# Tuning a minibinder against a TraR/DksA zinc finger protein

The starting design is a 66-residue minibinder that lays two helices against a TraR/DksA C4-type zinc finger protein from an Omnitrophica bacterium.

Target sequence: MTLTRAEKEEIKAAIEARIREIEASLPSLEDTAKPVEPDVSLGRLTRMDAMQIQQMQEANLQVARSNIERLHHSLQIIDTEQFGRCRYCKNMIGLERLKALPESTMCINCAEKFGR

Starting binder: SAKEILAKIWRMIDDLEQARQILEQKLEKSDSERIKRLLENVNKQLPDAYEEKDELEERIKKEKAQ

On the binder's first helix, W10 and R11 sit near target A100, while D14, D15, Q18 and I22 follow the target helix from R70 to A59. The second helix meets target M51, Q55 and M56 at one end, and E112 and R116 toward the other. Every structure and outcome here is a computed prediction, with nothing measured at the bench.

1. What does R34V do on the second helix? It is predicted to boost binding. Arginine touches only target M51, whereas valine nestles among M48, M51, Q52 and Q55, and binder R37 gains a hydrogen bond to Q52. A compact nonpolar side chain probably suits this methionine-rich patch. This design becomes the parent sequence, the basis for further substitutions.

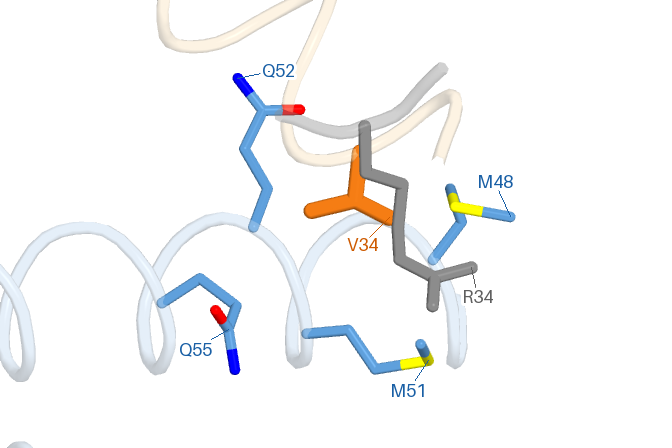
R34V beside target M48, M51, Q52 and Q55, with the old side chain gray, the new one orange and target residues blue. Here and below, any dashes link polar atoms that lie close in one sampled model; the discussion ignores those that don't recur across predictions.

2. How do V34E and L38N fare together? The design is predicted to bind worse. Glutamate finds no stable contact in the patch valine occupied, and asparagine keeps target M56 but loses leucine's contacts with Q52 and Q55. A charge may be unwelcome beside the methionines.

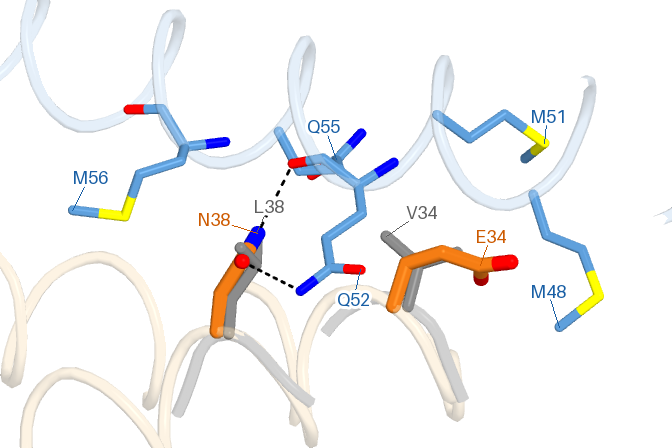
V34E and L38N with target M48, M51, Q52, Q55 and M56.

3. And L38N alone? It is predicted to be harmless, though no improvement, so the parent sequence stays. Asparagine gives up target Q55 but still touches M56 and hydrogen bonds to the side chain and backbone of Q52, perhaps an even trade. This points to V34E as the likely liability in the previous pair.

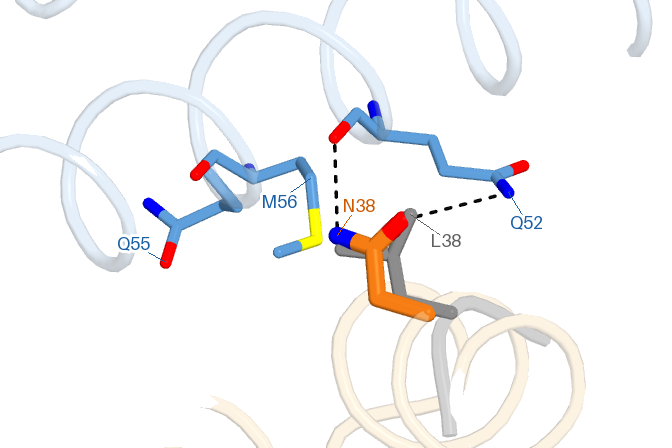
L38N with target Q52, Q55 and M56.

4. What happens with R11H and V34N? The calculation strongly disfavors them, and cannot place the binder reliably. In the parent sequence, R11 forms a salt bridge with target E103 and a hydrogen bond to the backbone of A100. Histidine is shorter and mostly neutral, while asparagine brings a polar group to the methionine patch, so either could be responsible.

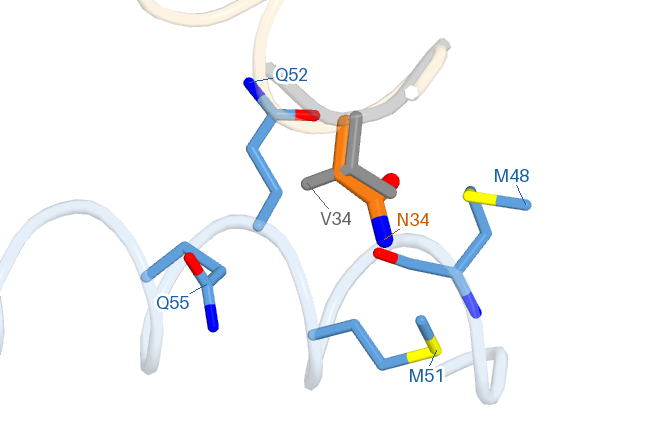
V34N laid onto the parent's pose, with target M48, M51, Q52 and Q55.

5. What comes of R20Q with I22K? Predicted binding is far worse. Glutamine loses arginine's hydrogen bond to the backbone of target G115 and only grazes R116. Lysine keeps isoleucine's contact with target Q62 but trades A59 for V63, bringing charge to a partly nonpolar surface. New polar contacts elsewhere apparently fail to compensate.

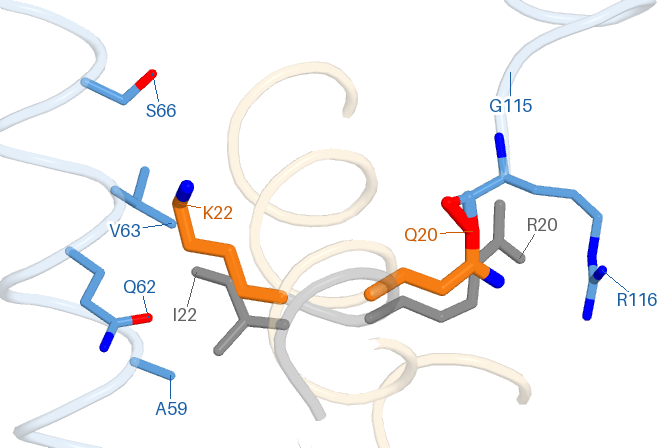
I22K and R20Q with target A59, Q62, V63, G115 and R116.

6. Does V42T make a difference? Predicted binding is about the same, and valine stays. Neither of these similarly sized side chains holds a lasting target contact from this second-helix position, which may explain the indifference to an added hydroxyl.

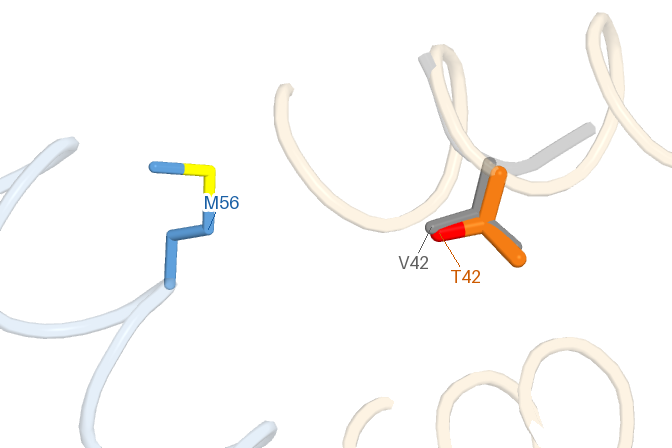
V42T with target M56.

7. How about D15L with Y50N? The pair is expected to reduce affinity sharply, and no dependable binding arrangement emerges. Leucine cannot reproduce aspartate's hydrogen bond to target N67, and asparagine lacks the broad ring that lies against target E112, G115 and R116. Either loss could matter.

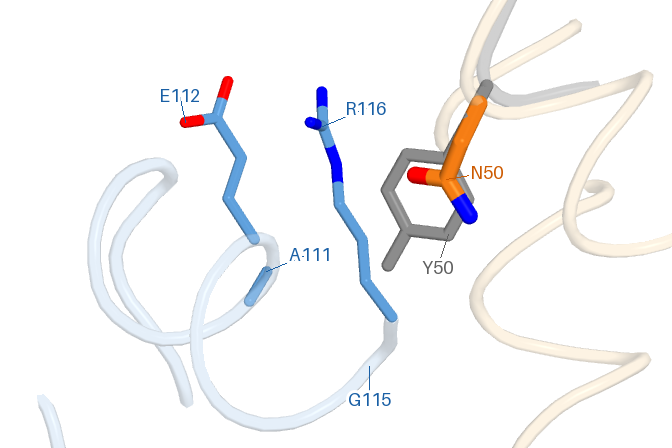
Y50N with target A111, E112, G115 and R116.

8. What is the effect of D54W? It is predicted to diminish binding. Tryptophan hydrogen bonds to target E112 and leans on R116, but aspartate's salt bridge with R116 is gone. That charge pair seems worth more than the new contacts, even though aspartate sits near the negative E112.

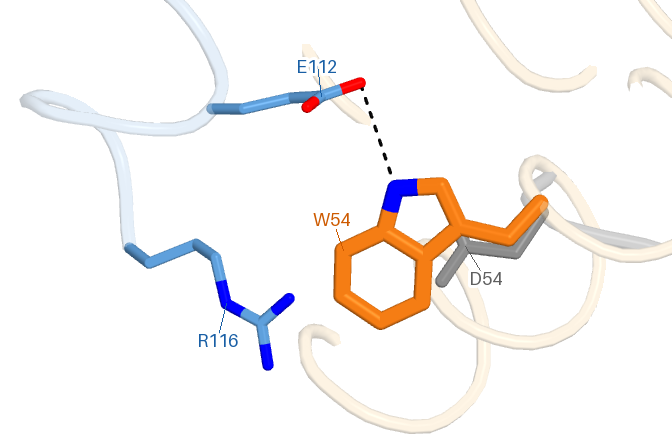
D54W with target E112 and R116.

9. Does lengthening an acid with D15E matter? The calculation has no real preference, and aspartate is retained. Glutamate preserves the contact with target V63 and the hydrogen bond to N67. It also adds a salt bridge with target R18, for no evident gain.

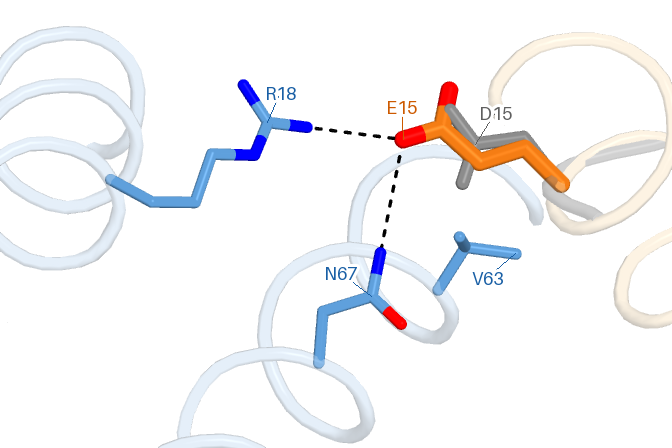
D15E with target R18, V63 and N67.

10. Where do D14Q and I22S lead? They are predicted to be very harmful, leaving the binder's placement uncertain. Neutral glutamine cannot replace aspartate's salt bridge with target R70, and serine offers little of the nonpolar surface that isoleucine sets against A59 and Q62. Their separate effects are unknown.

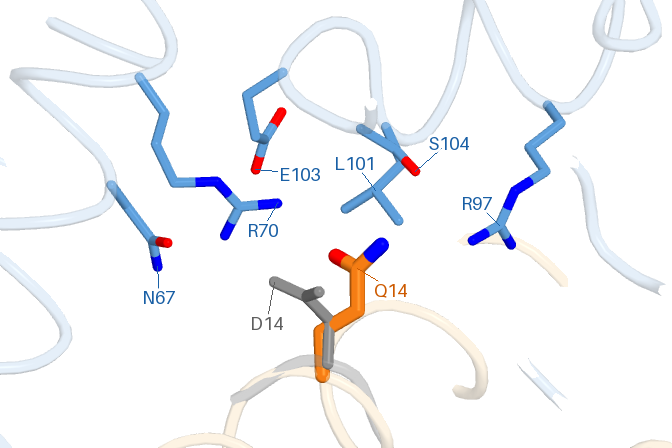
D14Q laid onto the parent's pose, with target residues including R70, L101 and E103.

11. What if W10A accompanies E17Q? This design is predicted to bind worse. Tryptophan spans target E96, R97, A100 and I108, while alanine merely brushes R97 and L101. Glutamine stays against target G115 and adds a hydrogen bond to the backbone of A111, so the missing ring is a plausible cause, though it is not tested alone.

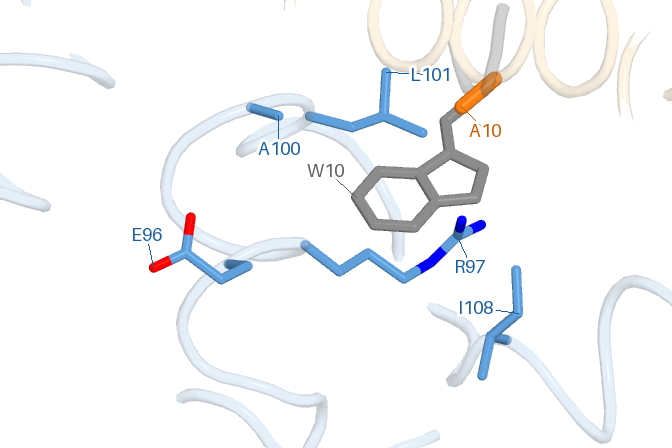
W10A with target E96, R97, A100, L101 and I108.

12. How does the binder respond to L38V and P47D? The pair is expected to enhance affinity, and both substitutions join the parent sequence. Valine keeps target Q52 and M56 but releases Q55, which now hydrogen bonds to binder K26. Binder L23 and V42 also gain contacts with target A59 and M56, respectively. Position 47 has no steady target contact before or after, but removing proline may regularize the second helix. Neither substitution can take sole credit.

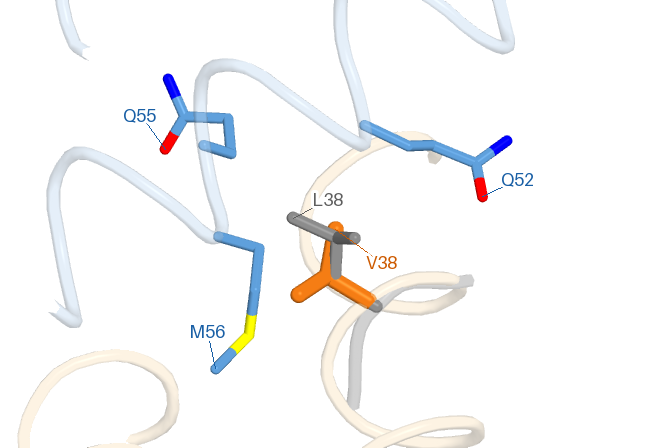
L38V with target Q52, Q55 and M56.

13. What do A19L and I22N bring? They are disfavored by the calculation. Leucine reaches target A59, N60 and V63 where alanine made only glancing contact, and asparagine replaces isoleucine's packing against Q62 with a hydrogen bond. However, binder K26 loses its links to target Q55 and E58, so local gains may come at a neighbor's expense.

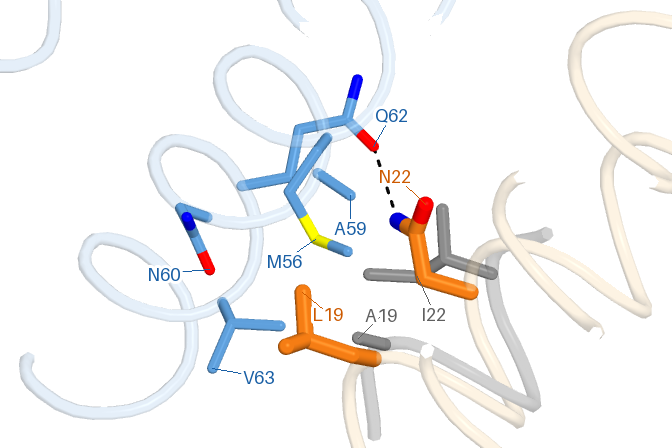
A19L and I22N with target M56, A59, N60, Q62 and V63.

14. What about D15Y with the reversal V38L? Together they are predicted to diminish binding. Tyrosine hydrogen bonds to target N60, abandoning aspartate's partners V63 and N67. Leucine regains target Q55 while binder K26 loses its hydrogen bond there, hinting that the two compete for that glutamine.

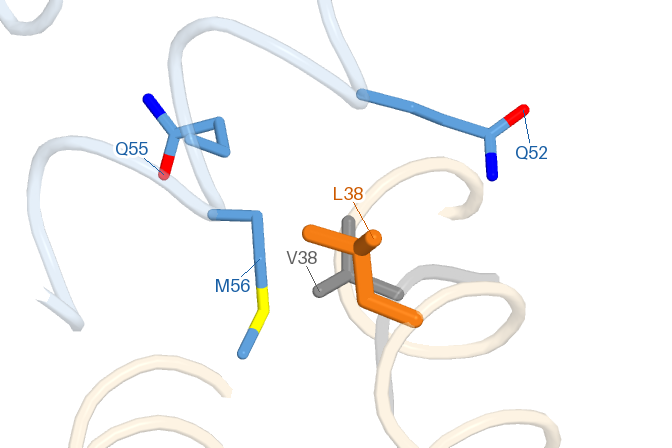
V38L with target Q52, Q55 and M56.

15. How do R11D and K26Y play out? The design is predicted to bind far worse, with no trustworthy model of the complex. Both substitutions remove a positive charge that pairs with a target acid, E103 for R11 and E58 for K26. Aspartate might also repel E103.

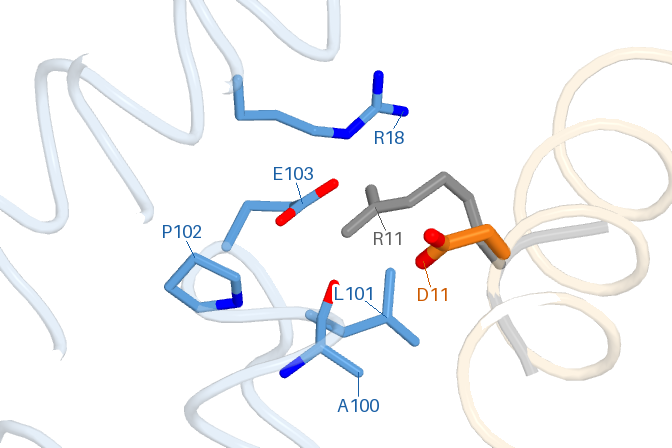
R11D laid onto the parent's pose, with target R18, A100, L101, P102 and E103.

16. Does E17H shift the balance? It is predicted to be neutral and is not carried forward. Histidine rests against target G115 just as glutamate does, suggesting that this contact has no need for a negative charge.

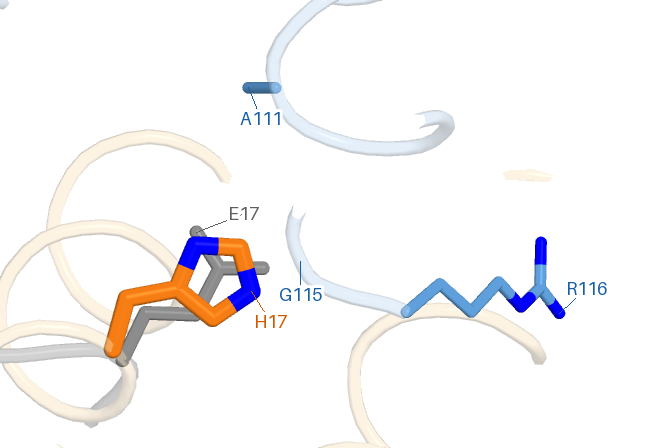
E17H with target A111, G115 and R116.

17. What follows from W10F and R11P? The pair is expected to reduce affinity. Phenylalanine keeps tryptophan's contacts with target R97 and I108, trading E96 for A100. Proline touches only target L101, losing arginine's salt bridge to E103 and hydrogen bond to the A100 backbone, and it may also distort the first helix.

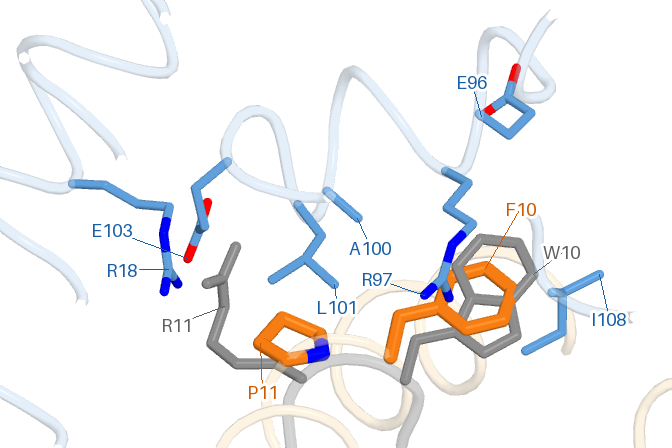
W10F and R11P with target residues including R97, A100, L101, E103 and I108.

18. How does L23Q compare? Predicted binding is essentially unchanged, so leucine remains. Leucine sits against target A59, whereas glutamine only skims Q55 and A59, which suggests that this contact contributes little.

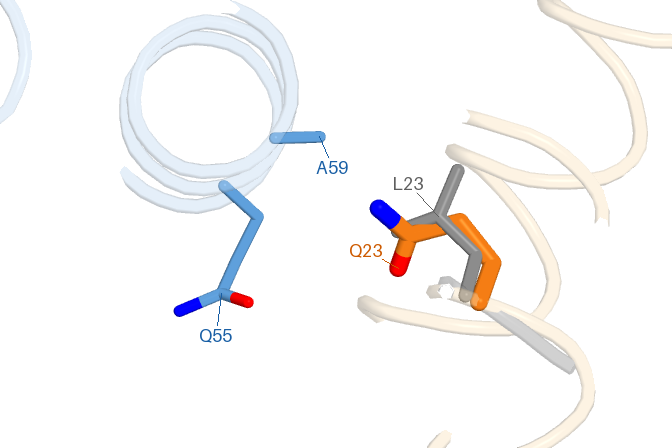
L23Q with target Q55 and A59.

19. What does K53L change? It is predicted to be harmless but brings no gain, and lysine is kept. Leucine still touches target E112 without the salt bridge. Removing a positive charge near target R116 may offset that loss.

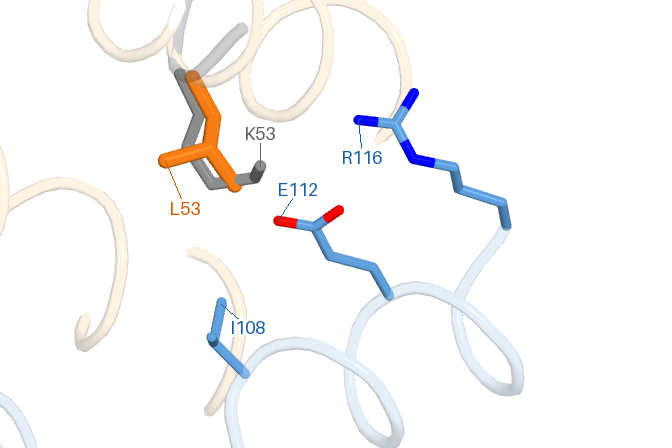
K53L with target I108, E112 and R116.

The best overall is design 12, which carries R34V, L38V and P47D. Its interface is modelled with confidence, and it is predicted to bind far better than the starting design.

Final sequence: SAKEILAKIWRMIDDLEQARQILEQKLEKSDSEVIKRVLENVNKQLDDAYEEKDELEERIKKEKAQ

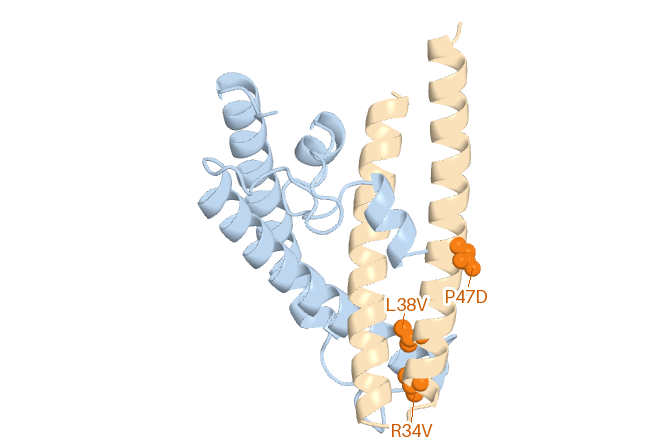
The final complex, with the target pale blue, the binder pale orange and the side chains from R34V, L38V and P47D as orange spheres.

On the binder's first helix, the predictions favor a large aromatic at position 10 against target R97 and I108, and matched charges: binder R11 with target E103, D14 with R70, and K26 with E58. They also favor an acid of either length at 15 to hydrogen bond with target N67, arginine at 20 for the G115 backbone, and nonpolar isoleucine at 22. Most of this evidence comes from paired substitutions, so individual contributions are inferred.

On the second helix, the clearest preference is for valine at 34, tucked against target M48 and M51. The calculations also favor V38 together with D47, an acid at 54 facing target R116, and probably the ring of Y50. Positions 17, 23, 42 and 53 tolerate the single substitutions tried, and 38 accepts asparagine. The changes to avoid appear to be polar or charged residues at 22 and 34, small replacements for the aromatics, and loss of the salt bridges made by positions 11, 14, 26 and 54.